# Nanobody binding to bacterial small ribosomal subunit protein bS20

Target, bS20: MAKVHKSVIKRARQNEVRRERNNAVRSSLRTSIRKLIRAIDSGDAEAAKTELPQAIRALGKASSKGVIHRNQASRKISRLTRRVNSLAASA

Starting nanobody, numbered sequentially along the chain: EVQLVESGGGLVQPGRSLTLSCAASGFTFSKYAMGWYRQAPGKQRELVAAIANGVTGYADSVKGRFTISRDNAKNSIYLQMNSLRPEDTALYYCAAFDFSRDYDYWGQGTQVTVSS

Backbone model:
């Protein structure tokens, strides 16, 4: 059996924990965005208004944890805001 | 418990600037998504600008002219409004969104009127 340095084992464990946390944040973000998009696409202005703040928080959280770039989060917030505002205006 | 108090509204000429302030109390400010909404006469309330964990977003109608910012030490958010237009005339509301309890907290609003 090959001898493995303790620092290699520690780095592997640290990478696994980081990857699992980032995947959880990514999955939660994806869920929040999908809920909002479904509400927008179905024309449900009330559901869209309810889901928009949750999507905004999820984007902010994902950015603060380094899962997505700050500029990407900002653009998505602005685009989703436009879509919800347009839907609410027509309802 | 939670209170949001807006200030800084007023009557201004087109092309001028205003800064709105919203002071919050009764909660840990940094945990909330915060936003500025506005409602013009005869229109529905719309989200103008939002901030969450330092990430900002804007409605298309104000992008490039308005800037939202947060000062966690003062438990406040601000809306810098530059190059004001008559169509920016509205009652402006500060809002905080509590994702754990599905609550929105709202201020009473501050009137911004842009007219010659």
């Amino acid at each position: 059996m090959a001898k493995v340095h303790k620092s290699v084992i520690k780095r592997a464990r640290q990478n696994e924990v980081r990857r699992e946390r980032n995947n959880a944040v990514r999955s939660s973000l994806r869920t929040s965005i999908r809920k909002l998009i479904r509400a927008i696409d179905s024309g449900d202005a009330e559901a869209a208004k309810t889901e928009l703040p949750q999507a905004i928080r999820a984007l902010g959280k994902a950015s603060s944890k380094g899962v997505i770039h700050r500029n990407q989060a900002s653009r998505k917030i602005s685009r989703l805001t436009r879509r919800v505002n347009s839907l609410a205006a027509s309802a | 418990e939670v209170q949001l108090v807006e200030s800084g509204g007023g009557l201004v000429q087109p092309g001028r600037s205003l800064t709105l302030s919203c002071a919050a109390s009764g909660f840990t400010f940094s945990k909330y998504a915060m936003g500025w909404y506005r409602q013009a006469p005869g229109k529905q309330r719309e989200l103008v600008a939002a901030i969450a964990n330092g990430v900002t977003g804007y409605a298309d109608s104000v992008k490039g002219r308005f800037t939202i910012s947060r000062d966690n030490a003062k438990n406040s958010i601000y809306l810098q409004m530059n190059s004001l237009r008559p169509e920016d005339t509205a009652l402006y509301y500060c809002a905080a969104f509590d994702f754990s309890r599905d609550y929105d907290y709202w201020g009473q609003g501050t009137q911004v009127t842009v007219s010659s």

All structures here are computer models, and all effects on binding are predicted from them rather than measured.

## CDR2 and CDR3 against the target helices

What happens with Val55→Gln and Tyr58→Asp in the binder's CDR2 loop? Val55 rests against target Gly60, Ala73, Ser74 and Ile77, while Tyr58's backbone hydrogen-bonds to target Ser78.

Result: The pair is predicted to diminish binding greatly, and no reliable pose emerges. Burying a polar glutamine in this largely nonpolar patch may be costly. The starting design remains the reference, the best so far, on which each mutant is built.

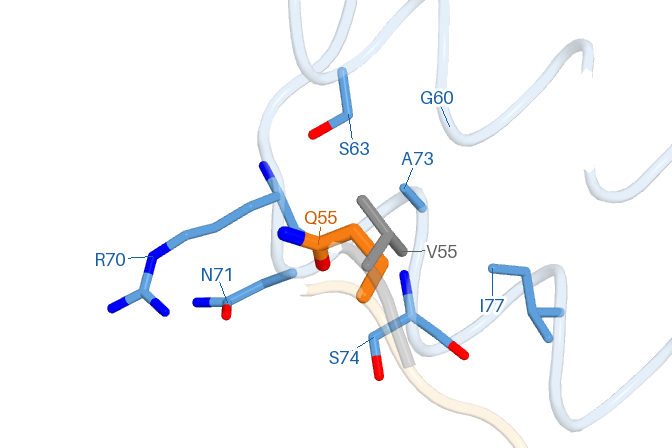
Val55→Gln near target Gly60, Ala73 and Ile77, with the old side chain gray, the new one orange and target residues blue. These views use one predicted model apiece and draw its polar contacts as dashes; a bond that most other predictions lack is treated as absent in the text.

What about Val55→Phe with Phe99→Ser? Val55 occupies that same patch, and Phe99, in CDR3, lies against target Pro53, Gln54 and Arg57.

Result: This mutant is expected to enhance affinity and becomes the reference. Phe55 additionally reaches target Ser63 and Arg70, while Ser99 only grazes Gln54 and Arg57. The binder shifts, bringing its Tyr37 to target Lys49 and parting its Leu47 from target Thr81 and Asn85. Either edit could account for the gain.

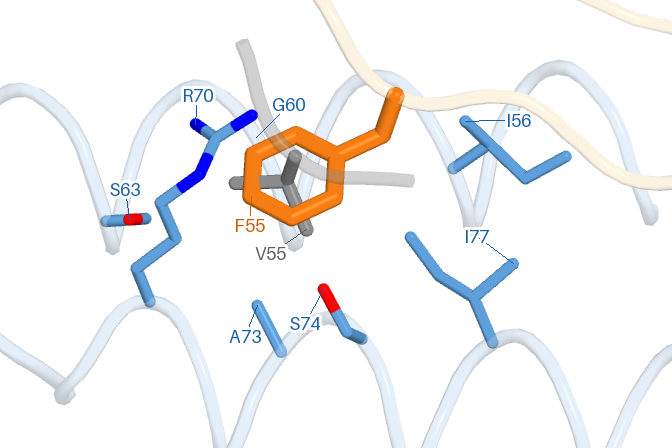
Val55→Phe among target Gly60, Ser63, Arg70, Ala73 and Ile77.

How do two acids, Asn53→Asp and Ser99→Glu, fare? In CDR2, Asn53 touches target Gly60 and hydrogen-bonds to the backbone of target Arg57, a residue that Ser99 skims.

Result: They are expected to reduce affinity sharply, leaving the pose uncertain. Although the target is basic, aspartate lacks the amide that lets asparagine donate a hydrogen bond to a backbone carbonyl, which may matter here.

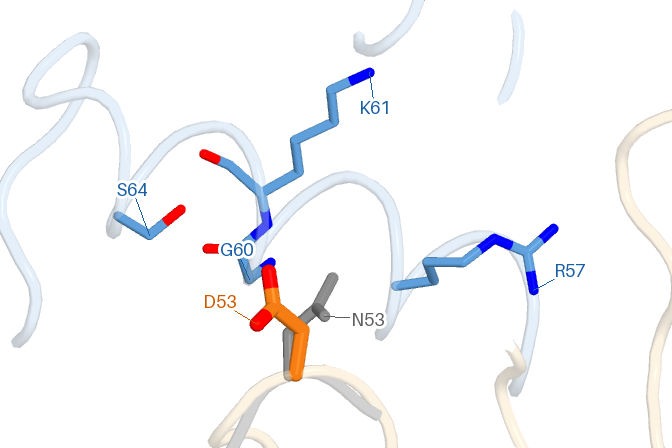
Asn53→Asp, overlaid on the reference pose, beside target Arg57, Gly60 and Lys61.

What follows from Ser99→Phe with Asp104→Asn? Ser99 lightly touches target Gln54 and Arg57, and Asp104, also in CDR3, has no stable target contact.

Result: The combination is predicted to diminish binding greatly and gives no dependable pose. Perhaps phenylalanines at binder positions 55 and 99 are hard to seat together.

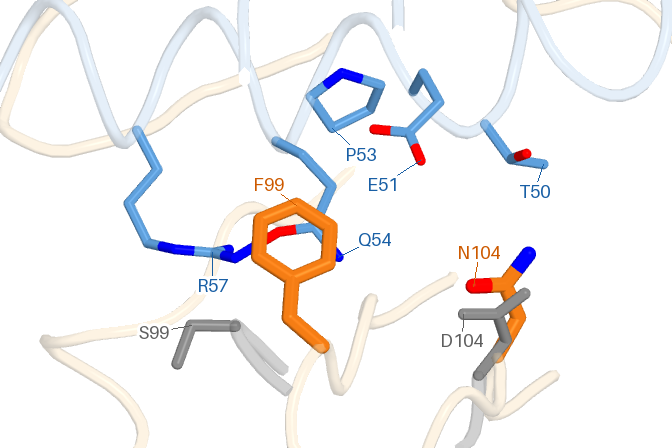
Ser99→Phe and Asp104→Asn, overlaid on the reference pose, near target Glu51, Pro53, Gln54 and Arg57.

And if Asp104→Asn is paired with Phe55→Val? Asp104 makes no lasting contact, whereas Phe55 spans target Gly60, Ser63, Arg70, Ala73, Ser74 and Ile77.

Result: This mutant is predicted to boost binding greatly and becomes the reference, carrying Val55, Ser99 and Asn104. Val55 sits against target Ala73, Ser74 and Ile77, and Asn104 brushes target Pro53. As the pose shifts, binder Gln44 replaces Tyr37 as the partner of target Lys49, and binder Leu47 regains target Thr81 and Asn85. A smaller side chain may help the framework settle, and removing a charge may also help, but neither effect is isolated.

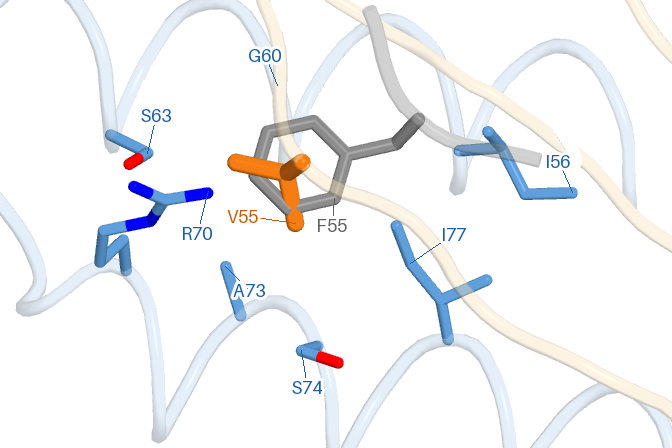
Phe55→Val among target Arg70, Ala73, Ser74 and Ile77.

## CDR3 beside target Pro53, Gln54 and Arg57

What do Ser99→Phe and Arg101→Asn do? Both original CDR3 residues skim target Gln54, and Ser99 also grazes target Arg57.

Result: The edits are expected to reduce affinity and are not kept. Phe99 leans on target Arg57, but binder Phe97 loses Ile56 and Arg57, and binder Asp98 loses its backbone hydrogen bond to Gln54. Binder Asp102 bonds to Gln54 instead, while approaching the like charge of target Glu51. The loop seems to trade good contacts for poorer ones.

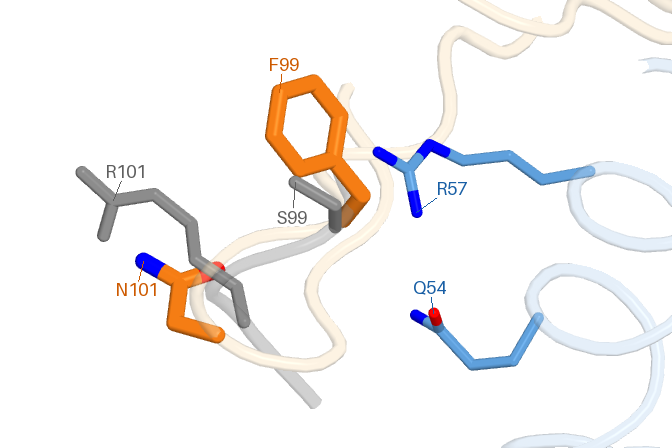
Ser99→Phe and Arg101→Asn beside target Gln54 and Arg57.

How does the binder respond to Arg101→Tyr and Asn104→Ser? Arg101 just reaches target Gln54, and Asn104 just reaches target Pro53.

Result: This pair is predicted to diminish binding greatly. Neither new residue holds a contact, and the same Phe97 and Asp98 interactions disappear. These peripheral positions may help shape CDR3.

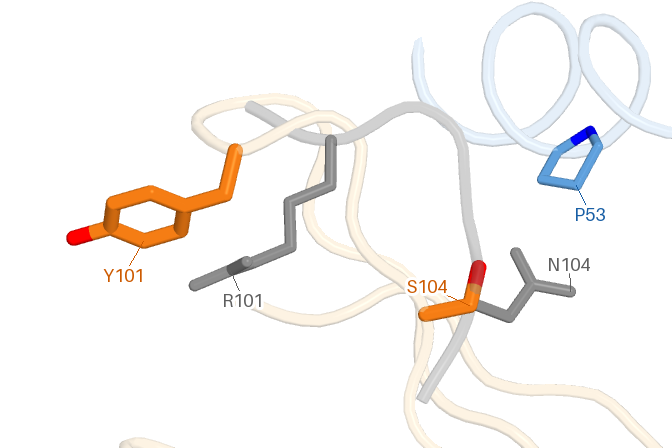
Arg101→Tyr and Asn104→Ser near target Pro53.

## Around target Ile56, Gly60 and Ile77

What is the effect of Val55→Ala with Tyr58→Gln? Val55 contacts target Ala73, Ser74 and Ile77, and Tyr58 bonds through its backbone to target Ser78.

Result: Predicted affinity is about unchanged, so the reference stays. Ala55 retains only Ala73, while Gln58 keeps the Ser78 bond, which needs no particular side chain. Hydrogen bonds elsewhere may balance out: binder Gly54 loses one to target Arg70, for example, while binder Phe97 gains one to target Arg57.

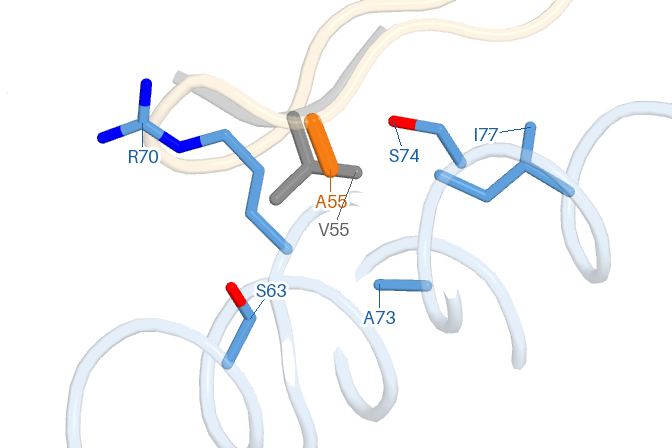
Val55→Ala facing target Ala73, Ser74 and Ile77.

What about Ala50→Gly in CDR2 with Phe97→Tyr in CDR3? Both original residues touch target Ile56, and Phe97 also meets Pro53 and Arg57.

Result: The mutant is expected to reduce affinity. Gly50 makes no stable contact, Tyr97 exchanges target Ile56 for Gln54, and binder Asp98 loses its backbone bond. Uncovering the hydrophobic Ile56 probably outweighs a new hydrogen bond from binder Ser99 to target Arg57.

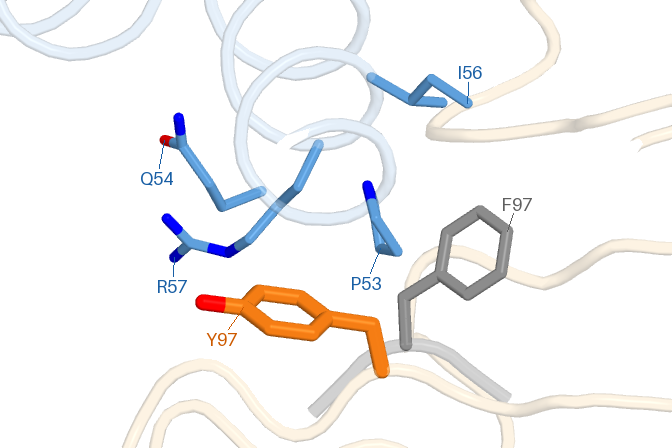
Phe97→Tyr beside target Pro53, Gln54, Ile56 and Arg57.

How do Val55→Asn and Phe97→Trp fare? Val55 covers target Ala73, Ser74 and Ile77, and Phe97 covers target Pro53, Ile56 and Arg57.

Result: Together they are predicted to diminish binding sharply. Asn55 hydrogen-bonds to target Ser63 but leaves Ser74 and Ile77, Trp97 leaves Arg57, and binder Asp98's backbone bond is lost. One new polar contact apparently cannot repay these losses.

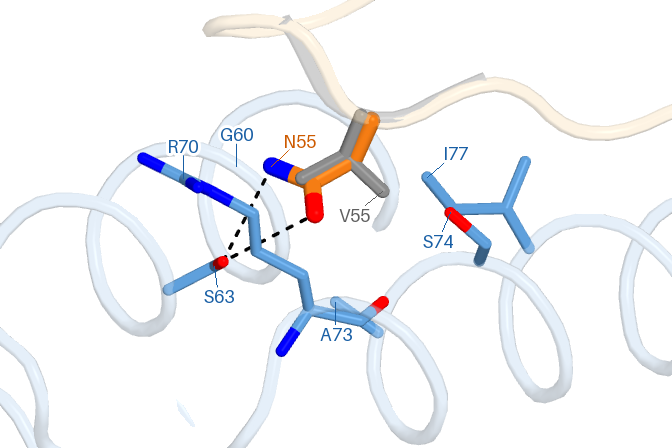
Val55→Asn near target Ser63, Ala73, Ser74 and Ile77.

What happens with Ala52→Trp and Asn53→Val in CDR2? Ala52 touches target Ile56, while Asn53 now lies against target Gly60 and Ser64 and bonds to the backbone of Lys61.

Result: The edits are expected to reduce affinity greatly, and no trustworthy pose is found. Tryptophan may be too large for alanine's space, and valine's side chain cannot form hydrogen bonds.

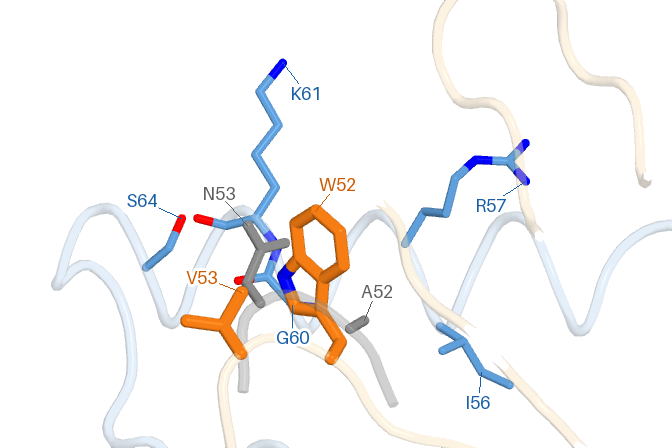
Ala52→Trp and Asn53→Val near target Ile56, Gly60, Lys61 and Ser64.

What comes of Ala52→Asp with Val55→Ala? Ala52 meets target Ile56, and Val55 meets target Ala73, Ser74 and Ile77.

Result: This mutant is predicted to diminish binding greatly, with its placement unresolved. Since Ala55 is tolerated alongside Gln58, the likelier cause is a charge pressed against the nonpolar Ile56.

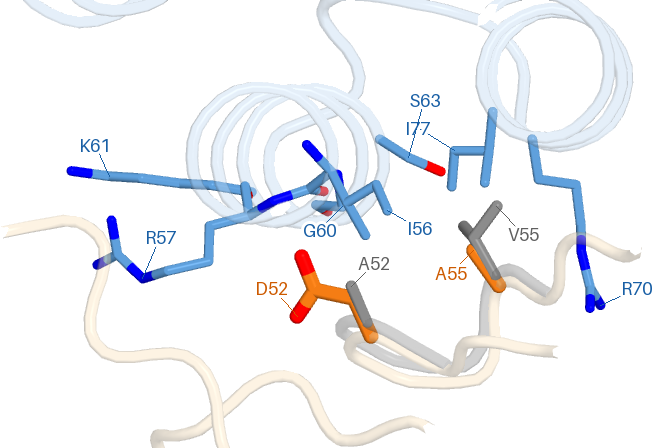
Val55→Ala and Ala52→Asp, overlaid on the reference pose, near target Ile56, Gly60 and Ile77.

What do Asn53→Ser and Ser99→Ile change? Asn53 engages target Gly60, Lys61 and Ser64, while Ser99 brushes target Gln54 and Arg57.

Result: They are expected to reduce affinity steeply. Ser53 keeps only Gly60. Ile99 settles against target Pro53, Gln54 and Arg57, but binder Ala33 and Phe97 lose Arg57, and Asp98 loses its backbone bond. Serine may be too short at position 53, and isoleucine may displace its neighbours.

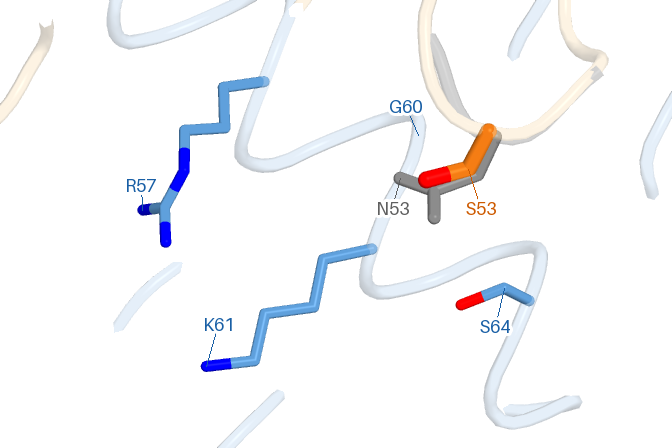
Asn53→Ser beside target Gly60, Lys61 and Ser64.

## Across the three CDR loops

What about Ala33→Arg in CDR1 with Ala50→Gly? Ala33 rests on target Arg57, and Ala50 on target Ile56.

Result: The pair is predicted to diminish binding greatly and yields no reliable pose. The new arginine could crowd and repel Arg57, while glycine removes the methyl group facing Ile56.

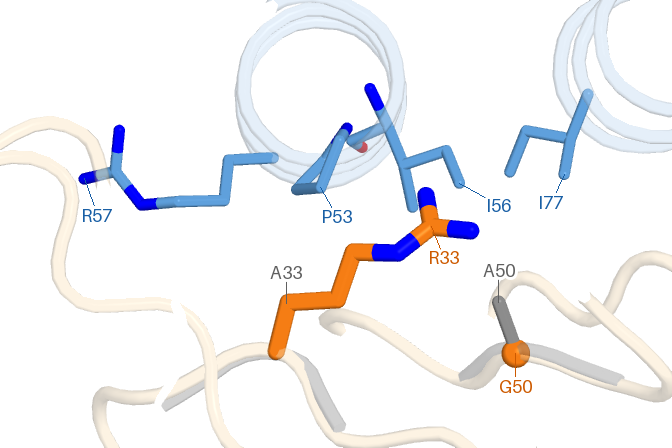
Ala33→Arg and Ala50→Gly, overlaid on the reference pose, near target Ile56 and Arg57.

How do Thr56→Tyr and Asn104→Glu fare? The backbone of Thr56, in CDR2, bonds to target Ser74, and Asn104 grazes target Pro53.

Result: This mutant is expected to reduce affinity sharply, and its pose is uncertain. Tyrosine's bulk might disturb the backbone bond, or an acid at position 104 might be repelled by target Glu51.

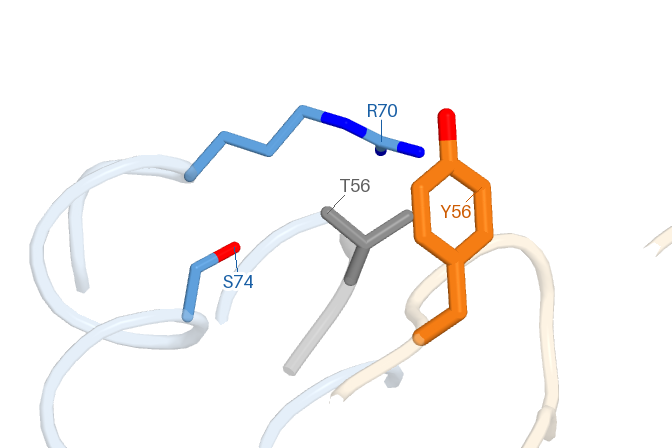
Thr56→Tyr beside target Arg70 and Ser74.

What follows from Ala52→Asp with Ser99→Leu? Ala52 contacts target Ile56, and Ser99 skims target Gln54 and Arg57.

Result: The edits are predicted to diminish binding greatly, without a dependable pose. As in earlier mutants, a buried charge at position 52 or extra bulk at 99 could be responsible.

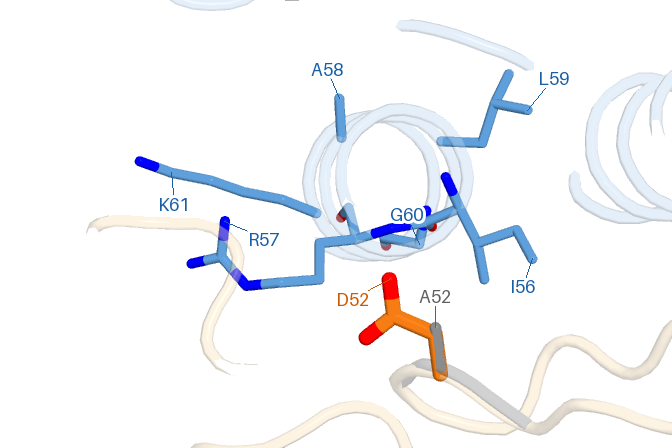
Ala52→Asp, overlaid on the reference pose, near target Ile56, Arg57 and Gly60.

What is the effect of Phe97→Asp with Asn104→Phe? Phe97 lies across target Pro53, Ile56 and Arg57, and Asn104 lightly touches Pro53.

Result: The combination is expected to reduce affinity greatly, and the binder cannot be placed with confidence. Aspartate probably cannot replace the ring's nonpolar packing, and a ring at position 104 does not appear to compensate.

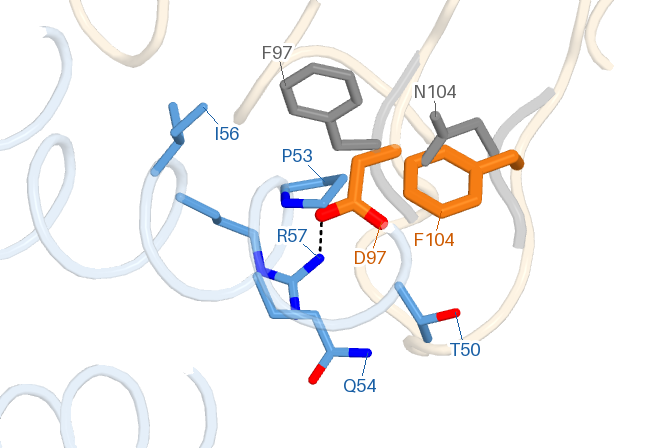
Phe97→Asp and Asn104→Phe near target Pro53, Ile56 and Arg57.

What happens with Asn53→Asp and Gly57→Asp in CDR2? Asn53 contacts target Gly60, Lys61 and Ser64, while Gly57 just reaches target Ser74, Ile77 and Ser78.

Result: The two acids are predicted to diminish binding sharply, leaving no clear pose. Position 53 loses a hydrogen-bond donor, and position 57 may lack room for a side chain.

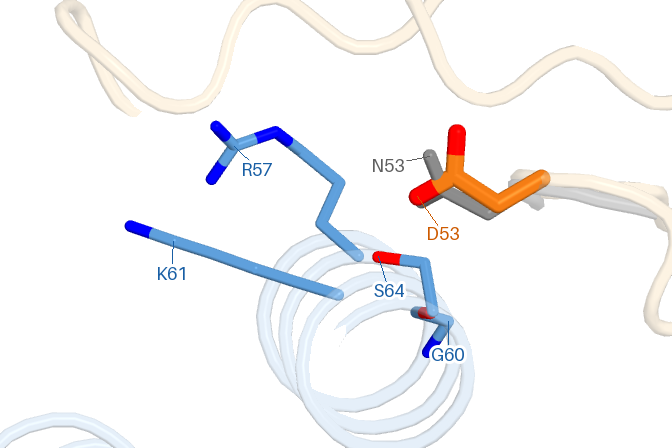
Asn53→Asp, overlaid on the reference pose, beside target Gly60, Lys61 and Ser64.

How does the binder respond to Ala52→Val and Asp98→Tyr? Ala52 touches target Ile56, and the backbone of Asp98, in CDR3, bonds to target Gln54.

Result: This mutant is expected to reduce affinity greatly and has no reliable pose. Even valine may overfill position 52, or tyrosine may reshape CDR3, but there are no contacts to decide between them.

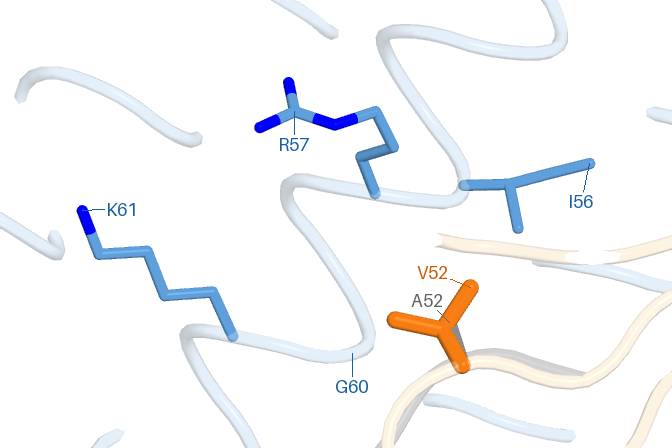
Ala52→Val, overlaid on the reference pose, near target Ile56, Arg57 and Gly60.

## What bS20 wants from a binder

The best design overall differs from the start by Phe99→Ser and Asp104→Asn, which together are predicted to boost binding greatly.

Its sequence is: EVQLVESGGGLVQPGRSLTLSCAASGFTFSKYAMGWYRQAPGKQRELVAAIANGVTGYADSVKGRFTISRDNAKNSIYLQMNSLRPEDTALYYCAAFDSSRDYNYWGQGTQVTVSS

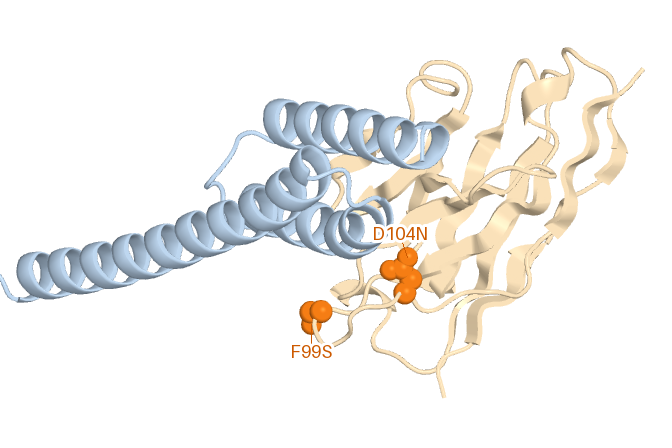
The whole final complex, with the target pale blue, the binder pale orange and the side chains that differ from the start as orange spheres.

Because every mutant carries two edits, preferences at single positions are inferences. The predictions favor compact nonpolar contacts along the target's helices: binder Ala50 and Ala52 on target Ile56, binder Ala33 on target Arg57, and binder Phe97 across both of these and Pro53. They also favor a small hydrophobic residue at binder position 55, facing target Ala73 and Ile77, and an amide at position 53 to bond with the target backbone. At the edge of CDR3, they favor a small serine at 99 and a neutral asparagine at 104, with Arg101 retained.

In the model, the backbones of binder Gly54, Thr56 and Tyr58 bond to target Arg70, Ser74 and Ser78. Framework residues extend the interface: Gln44 bonds to target Lys49, Leu47 meets target Leu52, Thr81 and Asn85, and Asp60 forms a salt bridge with target Arg82.

The predictions disfavor bulk or charge at binder positions 33 and 52, larger side chains at 99, polar amides at 55 and replacements for Phe97. They also disfavor added acids at the sites tried, even though the target is basic. Finally, they favor a CDR3 shape that keeps the backbone of binder Asp98 bonded to target Gln54, since losing that bond repeatedly accompanies weaker predicted binding.